Q: What is the target, and what is the binder?

A: The target is a histone acetyltransferase from an arachnid, an enzyme that transfers acetyl groups to histone lysines; the chain shown may be one domain of it. The binder is a nanobody. Residues are numbered straight along each chain, not by an antibody scheme.

Q: Then these are the two starting sequences.
Target: MVKGHYLCIKLDVKDHKLYCQNLCLMAKLFLDHKTLYFDVEPFLFYVLTECDKHGAHLVGYFSKEKESPDGNNVACILTLPPYQRKGFGKFLIAFSYELTKKEHAIGSPEKPLSYLGKLSYRSYGSWVIMDILKGYRGALSVKGLSHMSSITQCDIISTF
Starting nanobody: QVQLVESGGGLVQPGGSLRLSCAASGFTFNYGVMGWFRQDPGKEREFVAALMLGVPLRAYADSVKGRFTISRDNAKNTLYLQMNNPKPEDTAVYYCARLTLRKTSKGYELLEYWGQGTQVTVSS

Backbone model:
Amino acid sequence: MVKGHYLCIKLDVKDHKLYCQNLCLMAKLFLDHKTLYFDVEPFLFYVLTECDKHGAHLVGYFSKEKESPDGNNVACILTLPPYQRKGFGKFLIAFSYELTKKEHAIGSPEKPLSYLGKLSYRSYGSWVIMDILKGYRGALSVKGLSHMSSITQCDIISTF
Amino acid sequence: QVQLVESGGGLVQPGGSLRLSCAASGFTFNYGVMGWFRQDPGKEREFVAALMLGVPLRAYADSVKGRFTISRDNAKNTLYLQMNNPKPEDTAVYYCARLTLRKTSKGYELLEYWGQGTQVTVSS
Repeated sequence: MVKGHYLCIKLDVKDHKLYCQNLCLMAKLFLDHKTLYFDVEPFLFYVLTECDKHGAHLVGYFSKEKESPDGNNVACILTLPPYQRKGFGKFLIAFSYELTKKEHAIGSPEKPLSYLGKLSYRSYGSWVIMDILKGYRGALSVKGLSHMSSITQCDIISTF
Repeated sequence: QVQLVESGGGLVQPGGSLRLSCAASGFTFNYGVMGWFRQDPGKEREFVAALMLGVPLRAYADSVKGRFTISRDNAKNTLYLQMNNPKPEDTAVYYCARLTLRKTSKGYELLEYWGQGTQVTVSS
């Protein structure tokens, strides 16, 4: 029995400008510090949907600067209220760090984070640290943890 | 001064149970990682289980998952390892450990604290 399908779709703004703008406007309802709604061309959007016989239903998304001078791997991230506290936020965060690892980089979300965002990132970072600890064979360092996880040293420190 | 003191080790029969304790002093149970490792003579120390003090997250080695349970009592500053259905291969010295951060003039250091160990022997 198939238990529902989730699809994370990369959107290039050139082909989906209005949709991405509408995502930004909707996200403003939940994110106090969000300021960009119209000028979406510098970003990639990664949209998580739940697919069933009625179509693809928005679960959440994150945006990412195509080229981030500040080393941000996420510009904006949101899980819609019906899907919160069900692991989808952690999935989106994990996905963003997997992209960062494939880029051979270390990254951090754009700050400030919402209250729920802070909790989700700390939970994710804690999980990553514990997973690394399973293979622990010697001395660890903050720099070592950062390199293994693609999480910045500052964010590793904040997770503790 | 941080101290970790293990207790509760001893002889146990396969299929029985044993509870290890780690009494902690010199810090408050509020952040960092605490866990259990074990070591046979002449071998490398092996991860058993850990928890994060600041969030409800636990991790277990595959070899003990479903049999061992890590827990804590914040009022007593004590970490526990409940060992159910132990097997002869679980025989080892069990160590309590803490990983935490210390701010220095050069940045943050990751510090490791270890207890003295407690022997667990599972006899067939």
Which part of the target matters?

A: A patch built from helices and neighbouring loops. The helices supply nonpolar residues such as Trp127, Met130, Leu133, Val142, Leu145 and Ile157, along with polar Ser123 and Ser126 and basic Arg122 and Lys134. The loops add Tyr136, Arg137, Leu140, Ser141 and Phe160. Structures and binding outcomes alike are computer predictions, with nothing measured in a lab. The starting design has no reliable predicted placement on the target, so its contacts can't be described.

Q: Take the first design. Ala59 is in CDR2 and Glu112 is in CDR3, and neither has a dependable contact to report. What is the expected binding outcome of Ala59→Trp/Glu112→His?

A: Probably diminished binding. The new design has no reliable placement either, so contacts can't explain the drop or divide it between the two replacements. The starting design remains the running best.

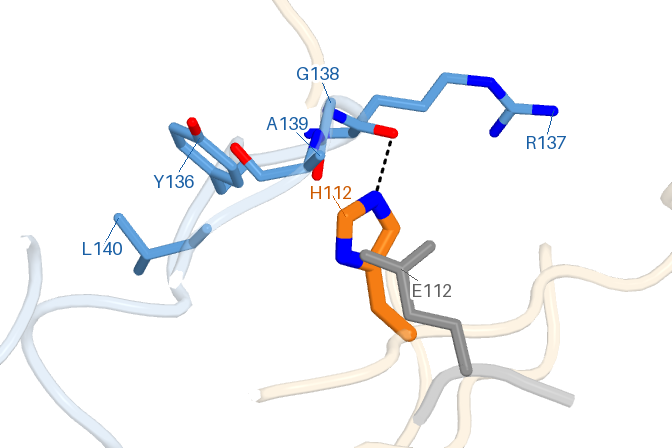
Close-up of the binder's Glu112→His, with the old side chain in gray, the new one in orange and target residues Tyr136, Arg137, Gly138, Ala139 and Leu140 in blue. Only one of the repeated predictions is pictured each time, with dashes for its possible hydrogen bonds; only those that persist from model to model count as bonds in the text.

Q: Now position 59 alone, again from the starting design. Does Ala59→Tyr leave the binding affinity of the binder intact?

A: No, affinity is predicted to drop. Tyr59 brings a large aromatic ring where alanine has only a methyl group, but the placement is still unreliable, so the cause stays open. The replacement is not kept.

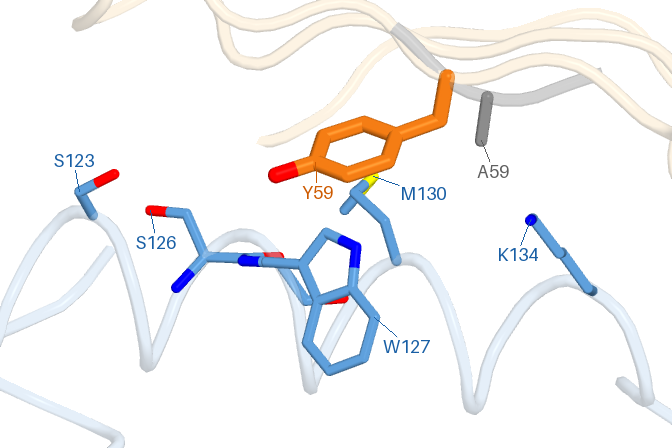
Close-up of the binder's Ala59→Tyr, with target residues Ser123, Ser126, Trp127, Met130 and Lys134.

Q: Leu51 is also in CDR2, and its contacts in the starting design are equally uncertain. Is Leu51→Phe expected to increase the affinity of the binder for the target?

A: Yes, a large increase is expected. The design now has a placement that can be read, with Phe51 lightly touching the target's Met130. An aromatic ring suits a nonpolar methionine, but so slight a contact hardly accounts for so large a gain. Phe51 is carried forward in the new running best.

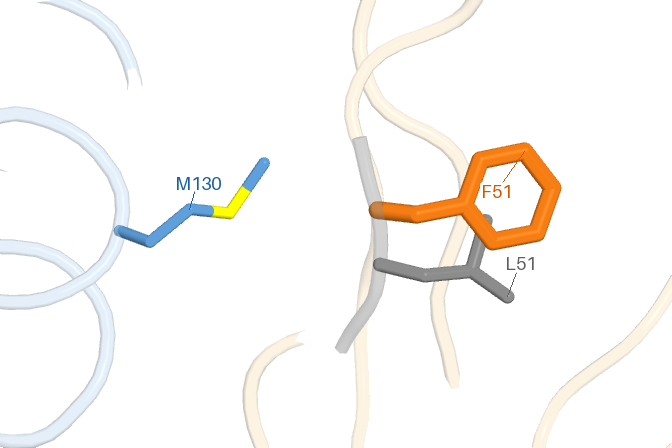
Close-up of the binder's Leu51→Phe, with target residue Met130.

Q: With Phe51 in place, Tyr108 in CDR3 packs against the target's Ile157. Thinking about Tyr108→Leu for the binder: worth it?

A: Probably not; binding is predicted to fall. Leu108 still packs against Ile157, but contacts disappear elsewhere: the binder's Met52 leaves Thr159 and Phe160, and the backbone of Leu53 loses its hydrogen bond to Arg122. Leucine is smaller and lacks the aromatic ring, which may be why it holds this region less well. Tyr108 stays.

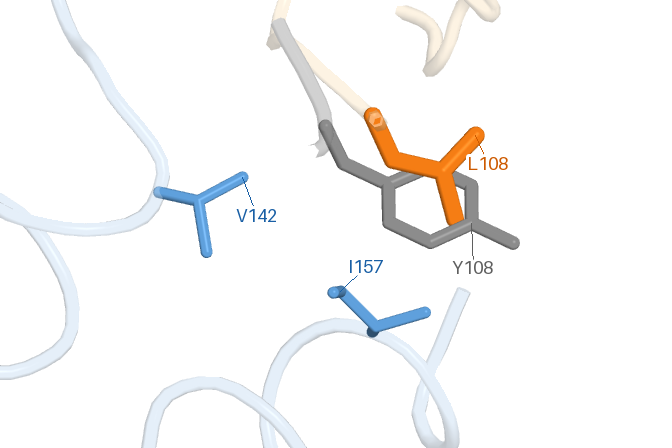
Close-up of the binder's Tyr108→Leu, with target residues Val142 and Ile157.

Q: Glu112, in CDR3, now has only slight contact with the target's Gly138, Ala139 and Leu140. What is the expected binding outcome of Glu112→Met?

A: Probably improved binding, and by a large margin. Met112 packs against the target's Tyr136. Elsewhere in CDR3, Leu99 gains contact with Phe160, and Leu110 with Val142 and Leu145. The likely reason is that an uncharged, nonpolar side chain suits the tyrosine ring better than a charged one does. Met112 joins Phe51 in the running best.

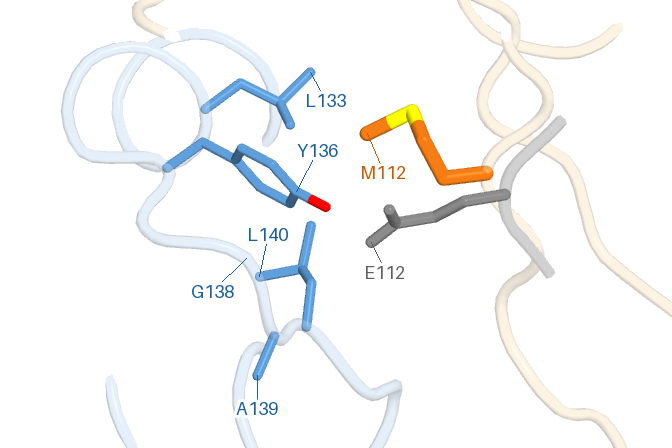
Close-up of the binder's Glu112→Met, with target residues Leu133, Tyr136, Gly138, Ala139 and Leu140.

Q: Next, a pair. Gly32 in CDR1 lightly touches the target's Phe160, while Val55 in CDR2 packs against Ser126. Does Gly32→Leu/Val55→Tyr leave the binding affinity of the binder intact?

A: No, affinity is predicted to drop. Locally the new residues look busy: Leu32 packs against Phe160, and Tyr55 packs against Ser123 and Ser126 and hydrogen-bonds to Ser123. Yet Met52 loses Phe160, and Leu99 loses both Leu133 and Phe160. The added bulk may disturb those nonpolar contacts, though the pair doesn't show which replacement is responsible. Neither is kept.

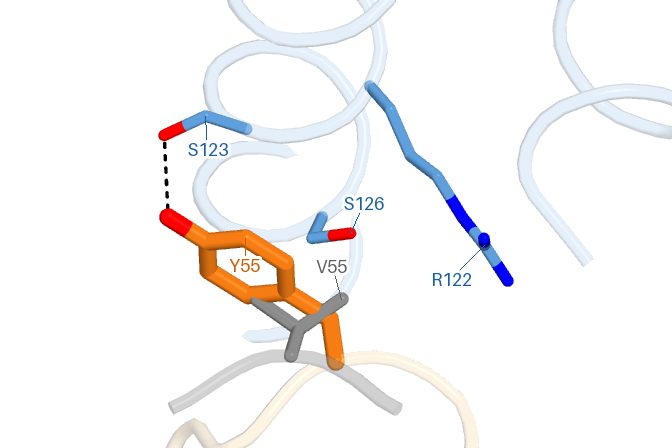
Close-up of the binder's Val55→Tyr, with target residues Arg122, Ser123 and Ser126.

Q: Leu99 in CDR3 packs against the target's Leu133, Leu140 and Phe160, and its neighbour Thr100 grazes Phe160. Is Leu99→Phe/Thr100→Arg expected to increase the affinity of the binder for the target?

A: No; a large decrease is expected. Phe99 keeps only faint contact with Leu133 and Phe160, and Arg100 has no lasting contact with the target. Leu110 also loses Val142 and Leu145. A bulkier ring and a new positive charge arrive together, so either could be at fault. The running best is unchanged.

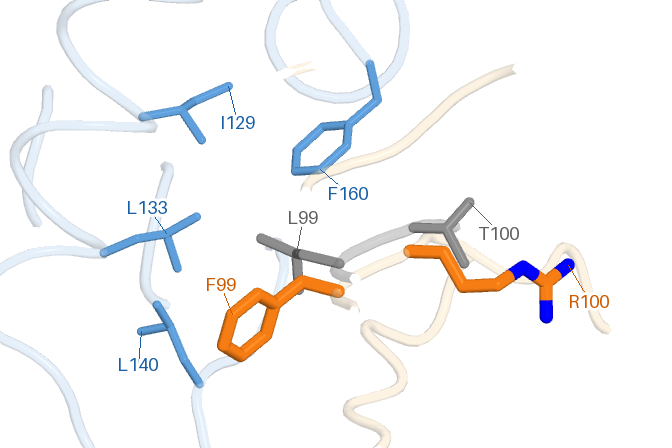
Close-up of the binder's Leu99→Phe/Thr100→Arg, with target residues Ile129, Leu133, Leu140 and Phe160.

Q: Return to Leu99 by itself, with the same three target contacts. Thinking about Leu99→Ile for the binder: worth it?

A: Not for binding; no real change is expected. Ile99 keeps Leu133 and Leu140 but gives up Phe160, and Leu110 again loses Val142 and Leu145. Isoleucine is as nonpolar as leucine and similar in size, which may be why the swap is tolerated. Leu99 stays.

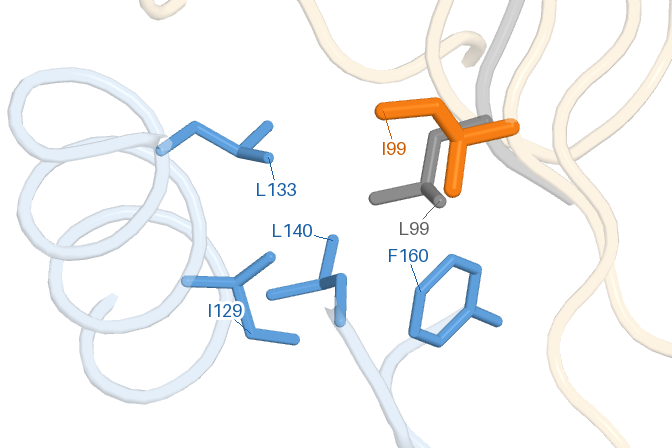
Close-up of the binder's Leu99→Ile, with target residues Ile129, Leu133, Leu140 and Phe160.

Q: Leu57 in CDR2 packs against the target's Trp127 and Met130. What is the expected binding outcome of Leu57→Ile?

A: Probably unchanged binding. Ile57 packs against Ser123 instead, and Met52 loses Phe160. The contacts move but the nonpolar character stays, which may explain the near-level result. The running best keeps Leu57.

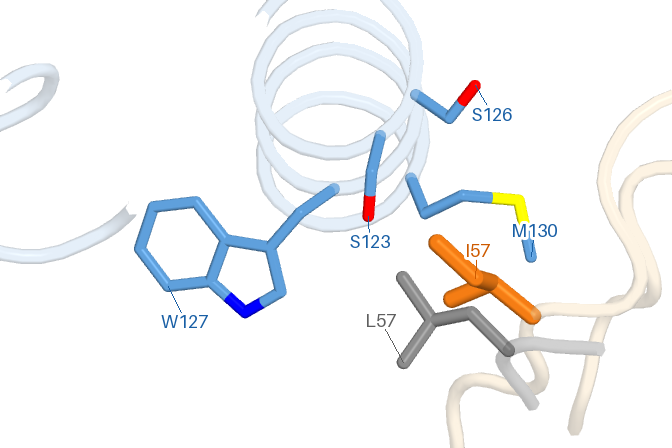
Close-up of the binder's Leu57→Ile, with target residues Ser123, Ser126, Trp127 and Met130.

Q: Leu111 in CDR3 has no lasting contact with the target. Does Leu111→Val leave the binding affinity of the binder intact?

A: Yes, affinity is predicted to stay about the same. Val111 doesn't touch the target steadily either, so a small trim here has little to disturb. Leu111 is retained.

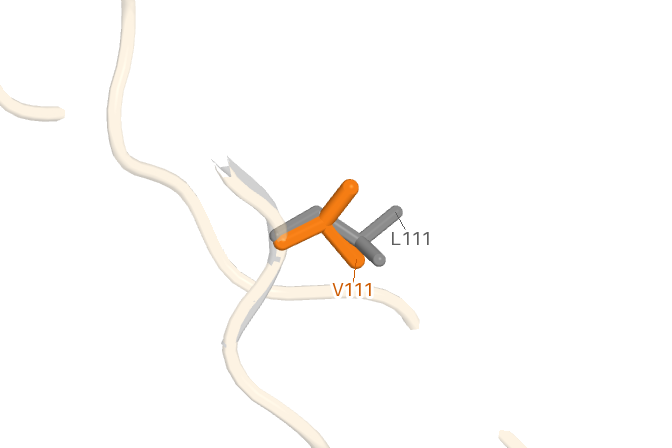
Close-up of the binder's Leu111→Val, with no target residue close enough to be drawn.

Q: Back to position 112, where Met112 packs against the target's Tyr136. Is Met112→Arg expected to increase the affinity of the binder for the target?

A: No; a large decrease is expected. Arg112 hydrogen-bonds to the backbone of Gly138 but no longer packs against Tyr136. Framework Phe47 also loses Leu133, Met52 loses Phe160 and Val55 loses Ser126. One new hydrogen bond probably doesn't repay the lost nonpolar packing. Met112 stays.

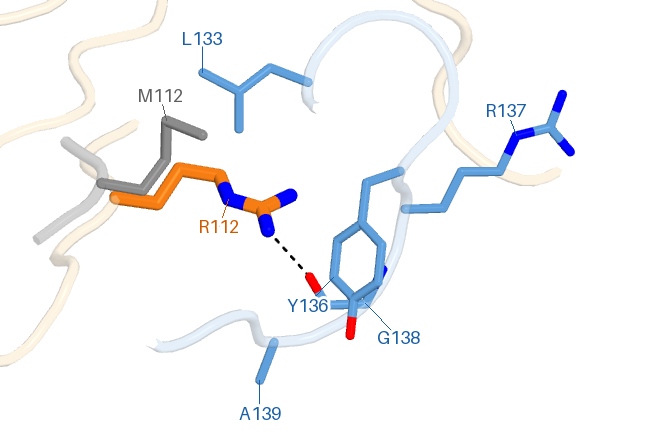
Close-up of the binder's Met112→Arg, with target residues Leu133, Tyr136, Arg137, Gly138 and Ala139.

Q: Another CDR3 pair. Thr100 grazes the target's Phe160, while Leu110 packs against Leu140, Ser141, Val142, Leu145 and Phe160. Thinking about Thr100→Ser/Leu110→Tyr for the binder: worth it?

A: Probably not; binding is predicted to fall a long way. The design loses its reliable placement altogether, so there are no new contacts to describe. Tyrosine is larger and more polar than leucine, which may not suit this mostly nonpolar patch, but the two replacements aren't separated. Both are dropped.

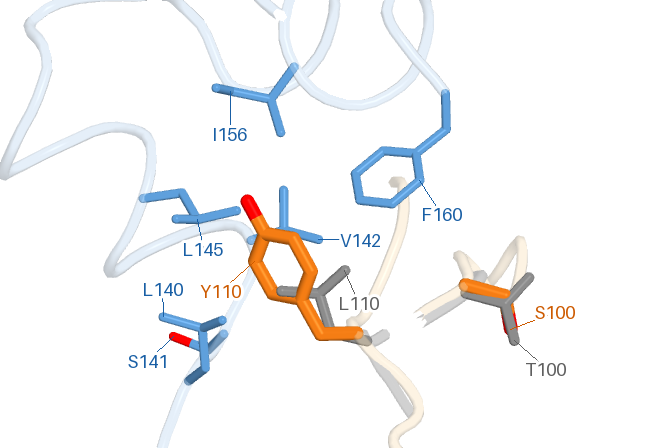
Close-up of the binder's Leu110→Tyr/Thr100→Ser, laid onto the earlier design's pose, with target residues Leu140, Ser141, Val142, Leu145, Ile156 and Phe160.

Q: Asn30 in CDR1 has no lasting target contact, and Leu57 still packs against Trp127 and Met130. What is the expected binding outcome of Asn30→Asp/Leu57→Tyr?

A: Probably improved binding, by a plain margin. Tyr57 packs against the same Trp127 and Met130, and Val33 gains Met130, while Met52 loses Ser126. Asp30 still touches nothing steadily. An aromatic side chain suits Trp127, so Tyr57 may well help, but Asp30's share is untested. Both are carried forward, alongside Phe51 and Met112.

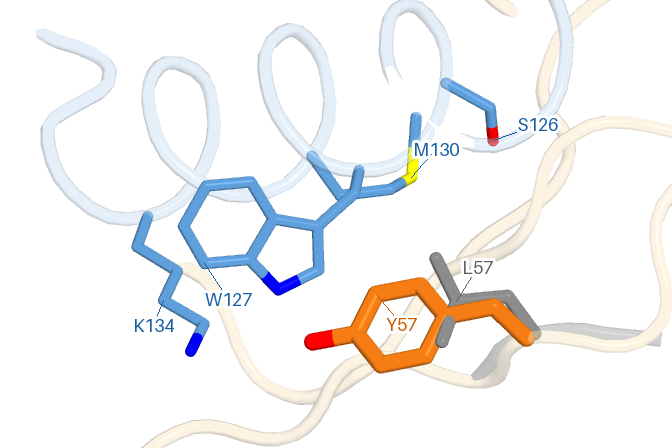
Close-up of the binder's Leu57→Tyr, with target residues Ser126, Trp127, Met130 and Lys134.

Q: On this new background, Leu111 still has no lasting target contact. Does Leu111→Val leave the binding affinity of the binder intact this time?

A: Yes, affinity is again predicted to be about the same. Val111 stays clear of the target, and the one gain is Met52 packing against Ile129. The result matches the earlier one at this position, and Leu111 remains.

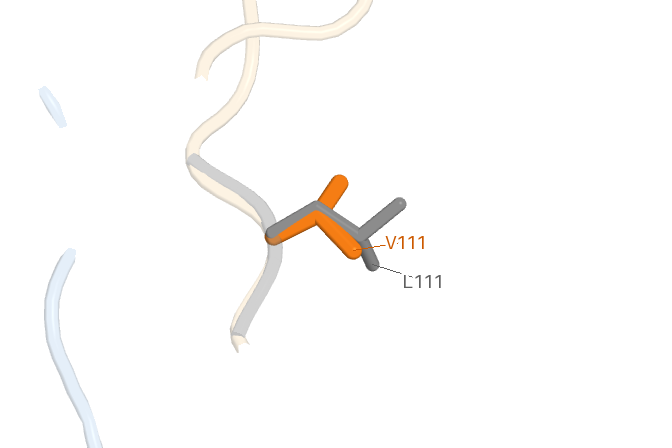
Close-up of the binder's Leu111→Val on the newer background, with no target residue close enough to be drawn.

Q: Met52 in CDR2 packs against the target's Thr159 and Phe160. Is Met52→Asn expected to increase the affinity of the binder for the target?

A: No; a decrease is expected. Asn52 hydrogen-bonds to Ser126 and to the backbone of Thr159, but the packing against Phe160 is gone, as is the hydrogen bond from Leu53's backbone to Arg122. A small polar side chain is probably a poor substitute for methionine beside a phenylalanine. Met52 stays.

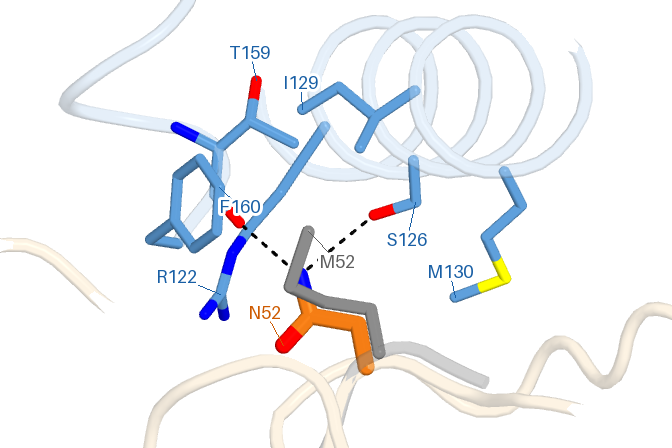
Close-up of the binder's Met52→Asn, with target residues Arg122, Ser126, Ile129, Met130, Thr159 and Phe160.

Q: Val55 now packs against the target's Arg122 and Ser126. Thinking about Val55→Leu for the binder: worth it?

A: Not for binding; no real change is expected. Leu55 keeps Arg122 and loses Ser126. The two side chains are both nonpolar and close in size, which may be why little changes. Val55 is kept.

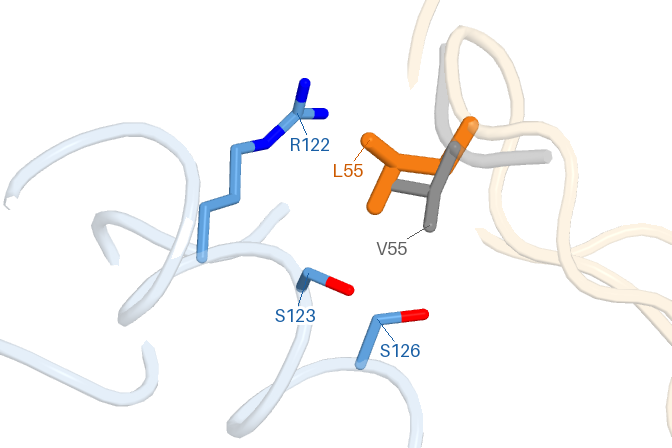
Close-up of the binder's Val55→Leu, with target residues Arg122, Ser123 and Ser126.

Q: Which design stands best overall?

A: The one carrying Asp30, Phe51, Tyr57 and Met112. It is predicted to bind far better than the starting design, and its placement is now confident.
Best design: QVQLVESGGGLVQPGGSLRLSCAASGFTFDYGVMGWFRQDPGKEREFVAAFMLGVPYRAYADSVKGRFTISRDNAKNTLYLQMNNPKPEDTAVYYCARLTLRKTSKGYELLMYWGQGTQVTVSS

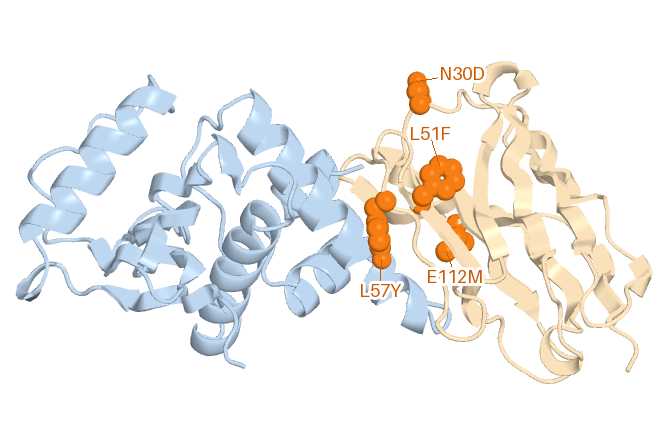
The whole final complex, with the target in pale blue, the binder in pale orange and the side chains that differ from the start as orange spheres.

Q: So what does this target want from a binder?

A: The predictions favor a broad nonpolar surface. In CDR3, they favor methionine at 112 against Tyr136, where glutamate and arginine both fare much worse. They favor keeping Tyr108 against Ile157, leucine or isoleucine at 99, and Leu110 against Val142, Leu145 and Phe160, though the warning about tyrosine at 110 comes from a pair.

In CDR2, they favor phenylalanine at 51, methionine rather than asparagine at 52, and a modest aliphatic residue at 55. Tyrosine at 57 looks promising against Trp127 and Met130, with the doubt that Asp30 came with it. Position 59 seems best left as alanine, which packs against Met130 in the final design; tyrosine there is predicted to be worse, as is tryptophan in a pair. Framework Glu44 forms a salt bridge with Arg137 and seems worth keeping, though no replacement tests it.

What to avoid is trading nonpolar packing for a lone hydrogen bond or a charge, or adding bulk where the fit already works. Position 111, away from the target, tolerates leucine or valine and offers little to gain from that swap.